Researcher: Which surface of the target does this minibinder cover? The target is a ChlI/MoxR AAA lid domain-containing protein from Gammaproteobacteria.

Target sequence: MRGVHVAEPLLDYAQALIARTRERSDLKLGLSPRAGQGLLRAAQAWAYLAARPAALPEDLQAVLPAVVAHRLERRDPAGGGDGDEVAREVIRAVPVPT

Starting binder: SEEEEALEAAAALFELIRSGKIPEEATAELASLIEKGDSKGFRKLLREEVEKNRKTNPKKVEIIIKALESGSKKLLNHFIYNMLRLAAEFLEEQ

Predicted complex (target, then binder):
């Protein structure tokens, strides 16, 4: 994406978020390992909509619920919140790069 | 459906944003309200800014306002998802 910059640490952070969804045994299915490009594109779009020239870790955090809510499902539907809450749990669990 | 309603509302809002009908400071604040999880503040500000366009863009405004009034959490997620997709496609065309 030419209009919004993405630094290499943000690429690593996107992959860490994806890996976390795949590590959790309480989910039916984690995100594809290839979902990173889609998440980065979404973060760039969010930065653009927020009138910022670069995608930041908070942009990935902002988009994750909307991008993944319909894809992430708990194995036990009584076990907690919906896909939005799963996304927020993943955000809390993955260290933000400096 | 909620998906179709969300897509129409997202397309309408994205066009208003891209054509300069929504100020950058308002779009930045809308993004901030989503980041904070302040859905009440988001709906209020979005309604206020969109309504300023009613005379010049009545159909777009009606579509967006209708989606806000019906606004389930599921519809909001679809709306945000479609805004992101449209913005990403626009950026790729640049």

Modeller: A mostly helical face, with tryptophan, leucine and alanines in the middle and charged residues around the rim. The binder covers it mainly with helices 2 and 5. All structures and outcomes here are computed, and none has experimental support.

Researcher: The first round is A31V, I80L and A88P. Binder A31 rests on target W46 and A50, I80 on target A66, and A88 only grazes the target. Is predicted binding unchanged?

Modeller: No, it falls sharply, and no reliable pose emerges. Proline probably disrupts helix 5, and valine may crowd W46.

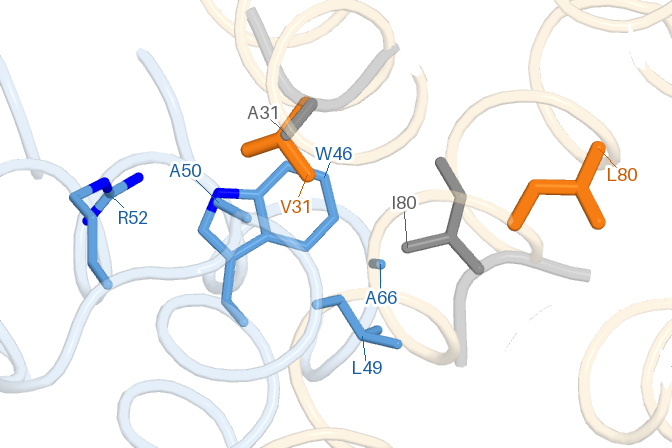
A31V and I80L overlaid on the earlier pose near target W46, A50 and A66, with old side chains gray, new ones orange and target residues blue. In every panel, a dashed line is a polar contact in that particular model; the text counts only contacts that most of the models share.

Researcher: Next, E35D, L84S and F90A. E35 hydrogen-bonds to target W46 and pairs with R52, L84 sits against target A45, W46 and V63, and F90 against target Y48. Is predicted binding stronger?

Modeller: No, far weaker, with no trustworthy pose. All three side chains shrink, plausibly giving up polar reach and hydrophobic packing together.

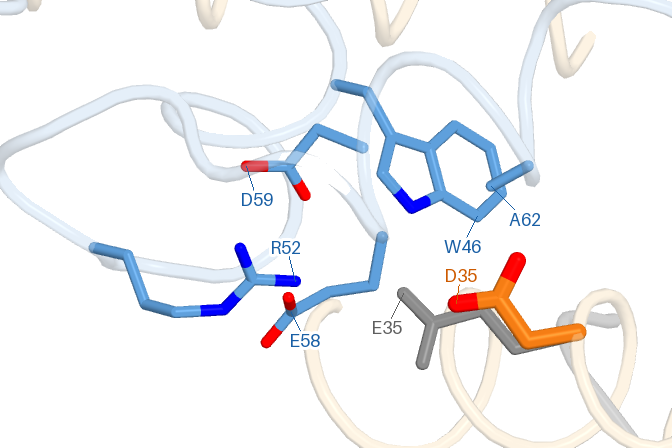
E35D overlaid on the earlier pose near target W46, R52 and D59.

Researcher: Before I order K73N, E92D and Q94E, are they predicted to hurt? K73 forms salt bridges with target D82 and D84, E92 with target R41, and Q94 brushes target R2.

Modeller: Yes, binding suffers and the pose becomes uncertain. Asparagine lacks lysine's charge and aspartate is shorter than glutamate, so salt bridges at both ends of helix 5 may weaken.

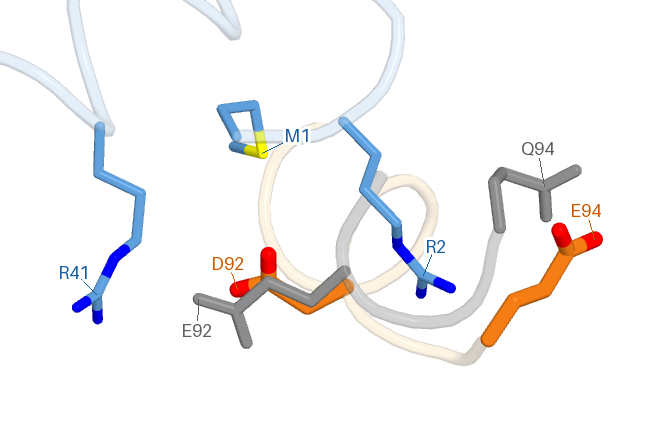
E92D and Q94E near target M1, R2 and R41.

Researcher: Do N77L, R85Q and E89D leave predicted binding unchanged? N77 hydrogen-bonds to target D84, while R85 and E89 have no lasting contacts.

Modeller: No, it rises greatly, and this becomes the running best. L77 packs against target P65, A66 and A69. Q85 hydrogen-bonds to target R41, and D89 forms a salt bridge with it. Elsewhere, binder Y81 gains target A66, while F14 and M83 lose their packing on target L49. Covering a nonpolar patch and removing a positive charge near R41 could both help, but this round cannot separate them.

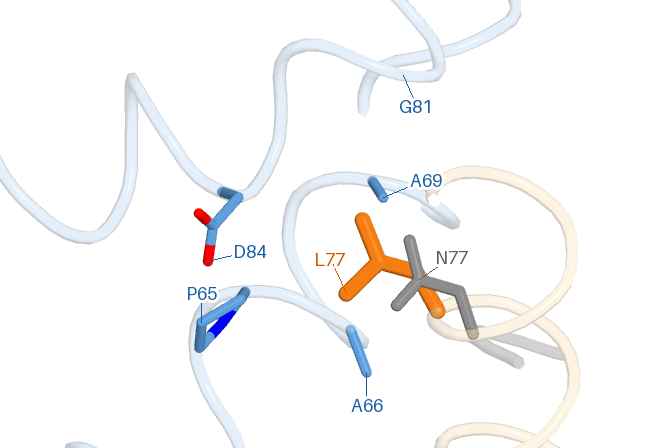
N77L near target P65, A66, A69 and D84.

Researcher: On that new background, do K73I, A87D and F90L strengthen predicted binding? K73 lies against target D84, A87 against L49 and F90 against Y48.

Modeller: No, it weakens greatly, with no dependable pose. Aspartate puts a charge against leucine, which is probably costly, and the other mutations remove a lysine near acidic residues and an aromatic ring.

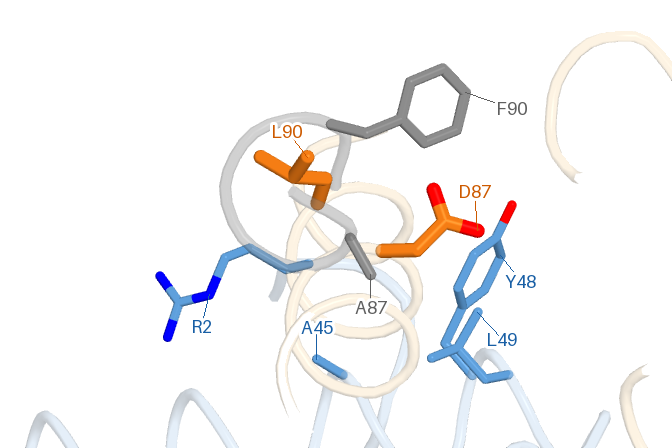
A87D and F90L overlaid on the earlier pose near target Y48 and L49.

Researcher: Would Q85R, F90V and E92R hurt in the prediction? Q85 and E92 both engage target R41, and F90 meets Y48.

Modeller: Yes, badly, and the binder has no convincing placement. Two arginines replace partners of R41, so charge repulsion is a likely contributor.

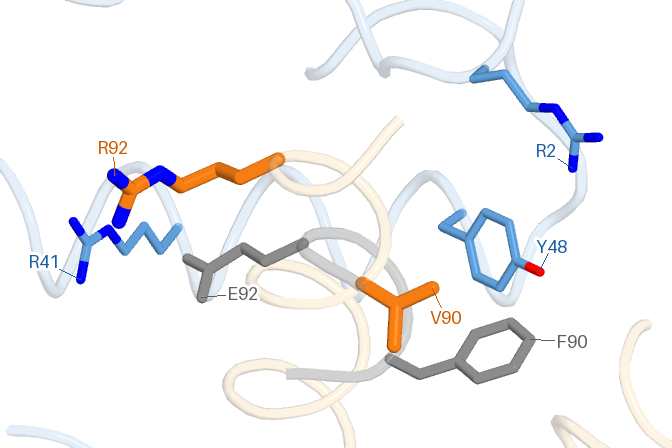
E92R and F90V near target R2, R41 and Y48.

Researcher: Now L77A, L84F and A87K. L77 covers target P65, A66 and A69, L84 nestles among target A42, A45, W46 and V63, and A87 touches L49. Does predicted binding hold steady?

Modeller: No, it drops steeply, without a credible pose. Alanine would uncover one patch, while phenylalanine and lysine may overfill the center.

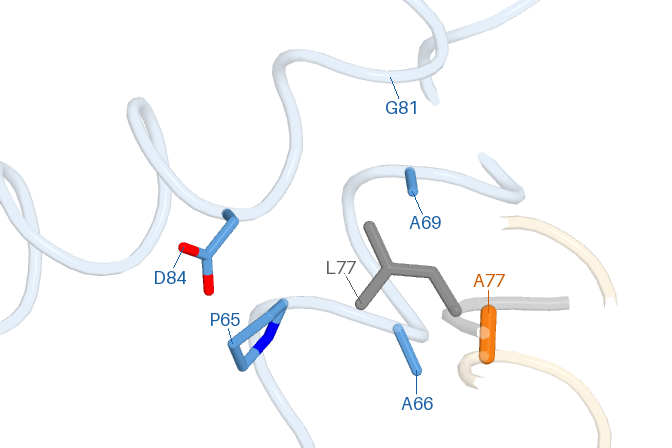
L77A overlaid on the earlier pose near target P65, A66 and A69.

Researcher: L77N and I80V both alter residues that touch target A66. Is stronger binding expected?

Modeller: No, much weaker. V80 still reaches A66, but N77 only skims target A66, A69 and D84, and Q85 loses its bond to target R41. The lost leucine packing seems the likelier cause, although valine could contribute.

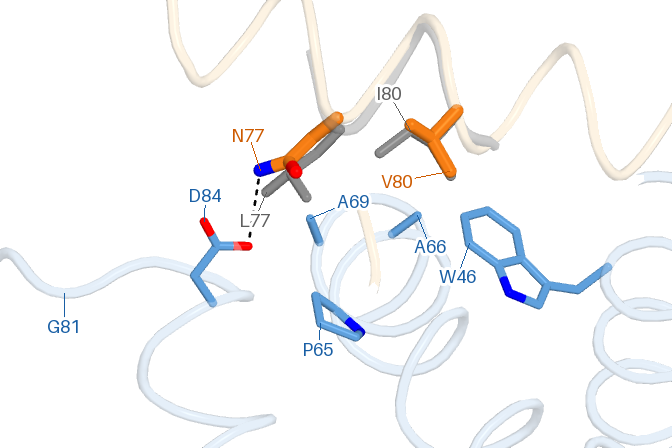
L77N and I80V near target P65, A66, A69 and D84.

Researcher: Before I order A28V, K74V and Y81V, is any harm predicted? A28 touches target A50, K74 grazes target E73, and Y81 lies against target A66 and H70, hydrogen-bonding to the histidine.

Modeller: Yes, a large loss, with no settled pose. Valine can replace neither tyrosine's ring nor its hydroxyl, and three new beta-branched residues may strain the helices.

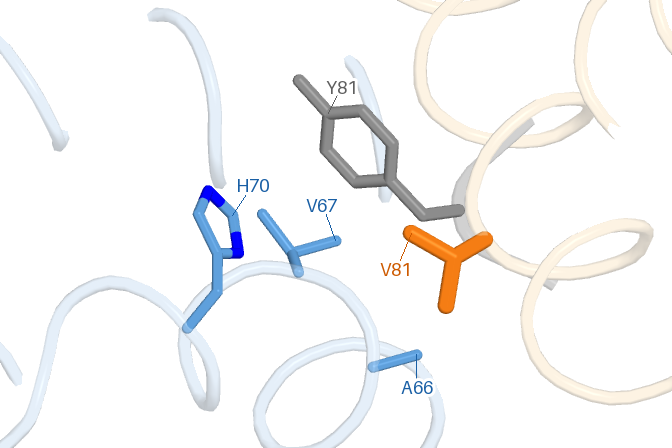
Y81V near target A66, V67 and H70.

Researcher: Is predicted binding the same with A31V, K74F and E92S? A31 sits on target W46 and A50, K74 is barely in contact, and E92 pairs with target R41.

Modeller: No, it is far lower, and the pose is unresolved. Serine cannot form that salt bridge. Both A31V variants fare poorly, suggesting limited room, though each carries other mutations.

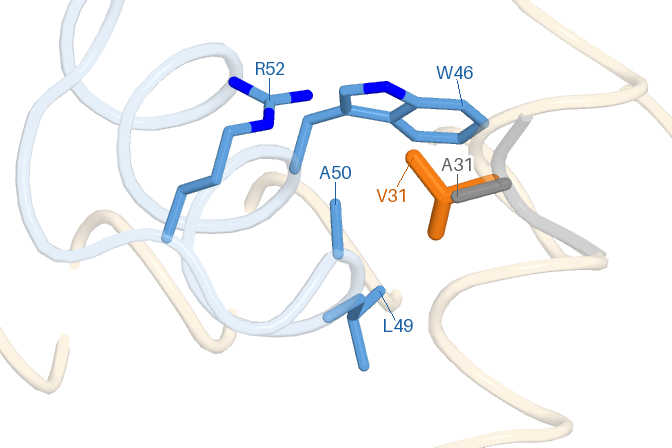
A31V overlaid on the earlier pose near target W46, L49 and A50.

Researcher: Do E24N and I34L beat the running best in predicted binding? E24 touches target A51, and I34 touches W46.

Modeller: No, binding weakens. N24 makes only glancing contact, and L34 packs against target A62 instead. Binder F14 and I17 gain target L49, but T27, A28 and A31 lose packing on L49 or A50, suggesting that helix 2 sits less snugly.

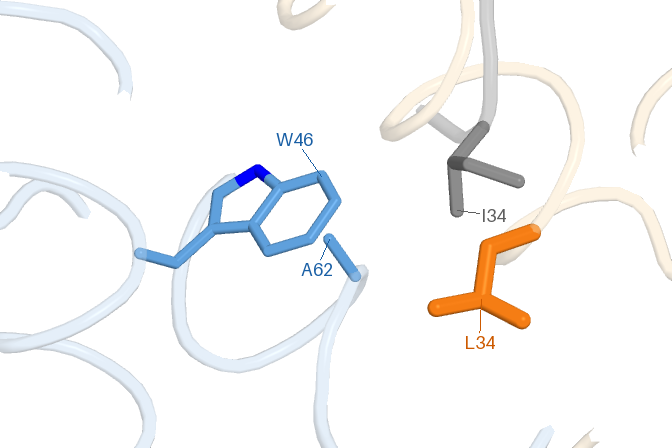
I34L near target W46 and A62.

Researcher: Should I expect damage from L77N, H78N and F90A? L77 covers the patch around target A66, H78 hydrogen-bonds to target E73, and F90 leans on Y48.

Modeller: Yes, predicted binding suffers heavily. All three replacements barely reach the target, and binder L84 loses target A42, although L91 picks up Q44. Thinner contact along helix 5 is the probable reason.

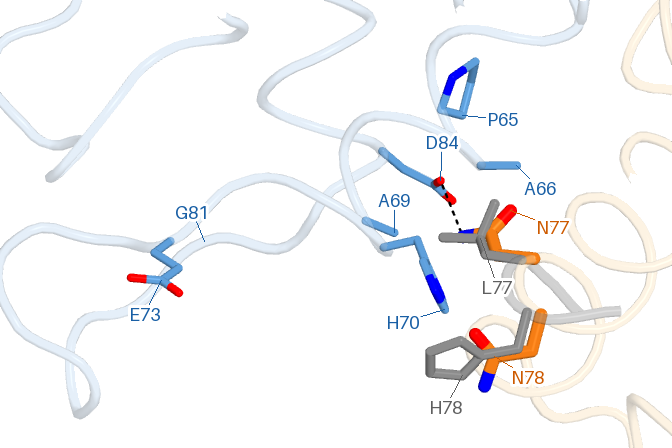
L77N and H78N near target A66, A69, H70 and E73.

Researcher: E8Q and R18K change helix 1 residues with no persistent target contact. Do they leave predicted binding as it is?

Modeller: No, it goes up, and both are carried into the running best. Neither new residue makes a steady contact either, so the interface does not explain the gain.

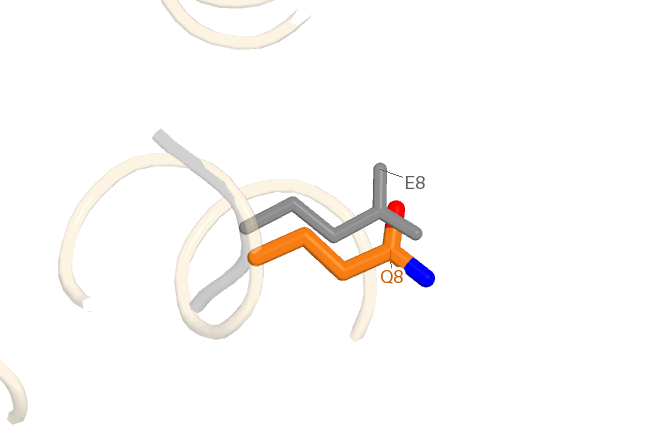
E8Q, with no target residue close enough to be drawn.

Researcher: Do F14R, L76P and A87V improve on that prediction? F14 brushes target L49, A87 rests against it, and L76 has no regular target partner.

Modeller: No, binding is much weaker, with no reliable pose. Proline may break helix 5. Valine also joins aspartate and lysine as larger residues at 87 in losing variants, hinting at a tight space.

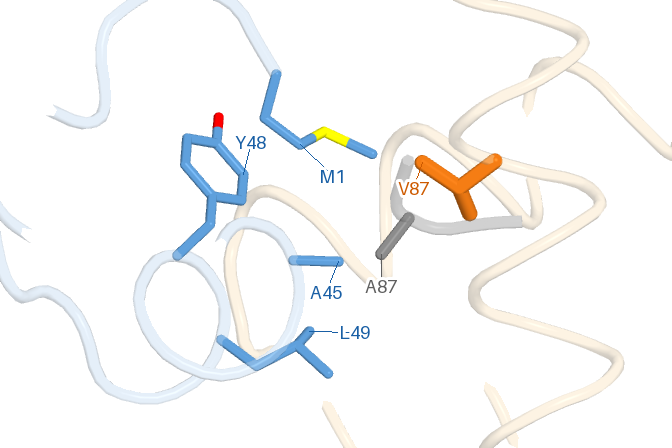
A87V near target A45, Y48 and L49.

Researcher: Before I order L91I and E92R, are they expected to hurt? L91 packs against target Y48, and E92 pairs with R41.

Modeller: Yes, predicted binding declines. I91 keeps its Y48 contact, whereas R92 puts a positive charge beside target R41. Q85 loses its bond to R41, and K74 and H78 lose theirs to target E73. The charge reversal is the likelier cause.

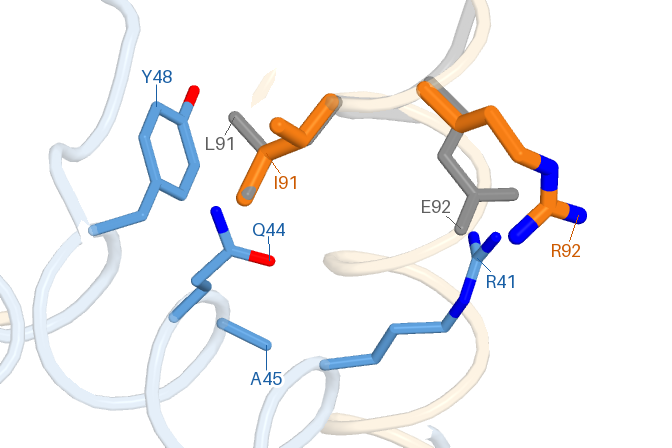
L91I and E92R near target R41 and Y48.

Researcher: What about L7K, S19L and E92D? Of the old residues, only E92 holds the target steadily, at R41. Is predicted binding unaffected?

Modeller: No, it falls a long way, leaving no trustworthy pose. Aspartate may reach R41 less well, but the helix 1 mutations could also disturb the binder's fold.

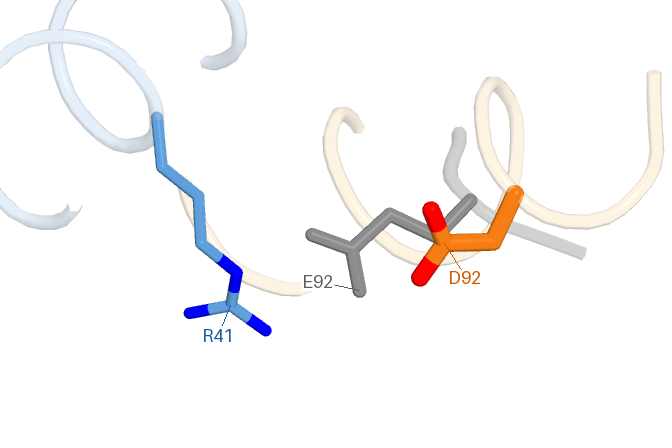
E92D overlaid on the earlier pose near target R41.

Researcher: Do E35P, L84G and E92L give stronger predicted binding? E35 engages target W46 and R52, L84 the hollow beside W46, and E92 target R41.

Modeller: No, weaker, though a pose survives. P35 touches target E58 and A62, G84 hardly touches anything, and L92 meets R41 without a salt bridge. Binder I80 and M83 gain contact with W46, which may partly offset the missing leucine and charge pairs.

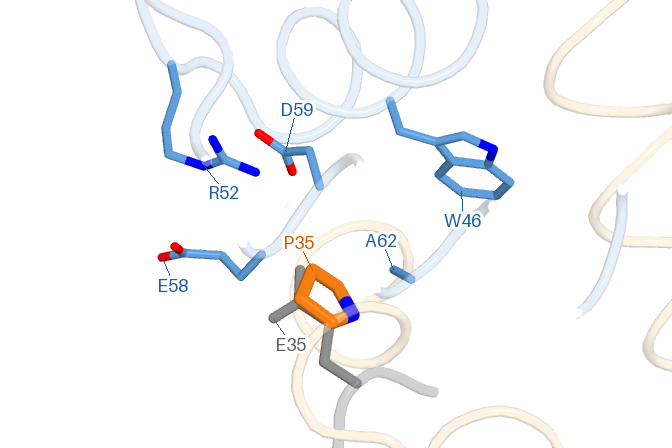
E35P near target W46, R52, E58 and A62.

Researcher: Would ordering F14R with E92D cost predicted binding? F14 only grazes target L49, and E92 bridges to R41.

Modeller: Yes, a great deal, and no convincing pose remains. Every E92D variant so far loses its pose, consistent with a need for glutamate's length, though arginine at 14 might also unsettle the binder's own packing.

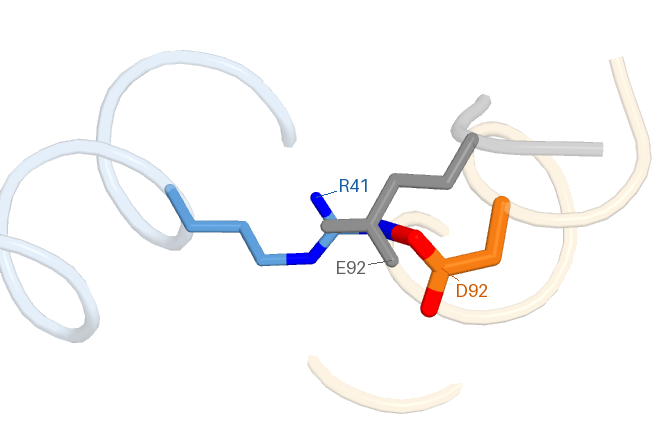
E92D near target R41.

Researcher: Do E4A and H78F leave predicted binding unchanged? E4 has no stable contact, while H78 lies against target E73 and hydrogen-bonds to it.

Modeller: No, it drops sharply. A4 stays out of contact, F78 packs against target H70 instead, and binder K74 loses its salt bridge to E73. Phenylalanine cannot donate a hydrogen bond, which probably matters beside that acid.

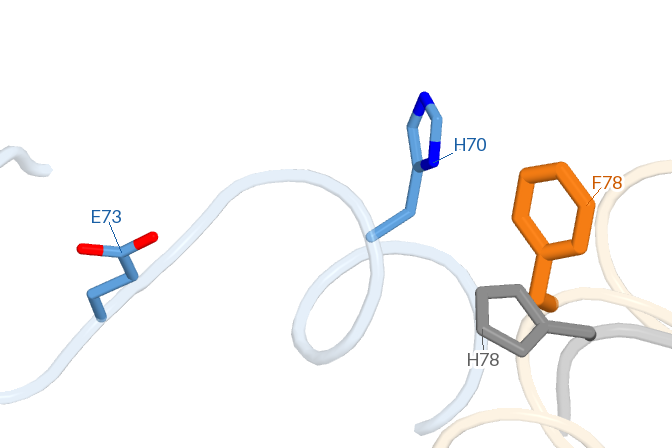
H78F near target H70 and E73.

Researcher: Which design is best overall?

Modeller: The one combining N77L, R85Q and E89D with E8Q and R18K. It is predicted to bind far better than the start, with a confidently modelled interface.

Final binder: SEEEEALQAAAALFELIKSGKIPEEATAELASLIEKGDSKGFRKLLREEVEKNRKTNPKKVEIIIKALESGSKKLLLHFIYNMLQLAADFLEEQ

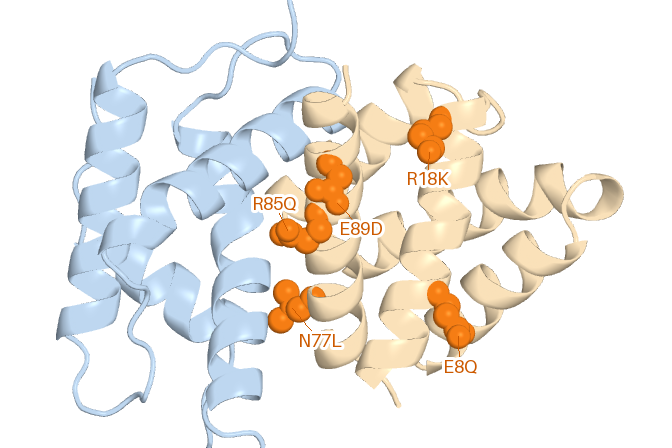
The final complex, with the target pale blue, the binder pale orange and side chains that differ from the start as orange spheres.

Researcher: So what does this target want from a binder?

Modeller: The predictions favor a nonpolar center: leucine at binder 77 over target P65, A66 and A69, leucine at 84 and isoleucine at 34 against target W46, and small alanines at 28, 31 and 87 facing target L49 and A50. Aromatic Y81 and F90 cover target H70 and Y48, respectively.

At the rim, they favor complementary polar groups: binder Q85, D89 and E92 around target R41, E35 toward target W46 and R52, K73 toward target D82, and K74 and H78 toward target E73.

They disfavor positive charge near R41, shortened side chains at these contacts, bulk or charge at the alanine positions, and proline within helices. Since mutations always come in groups here, each single-position preference remains an inference.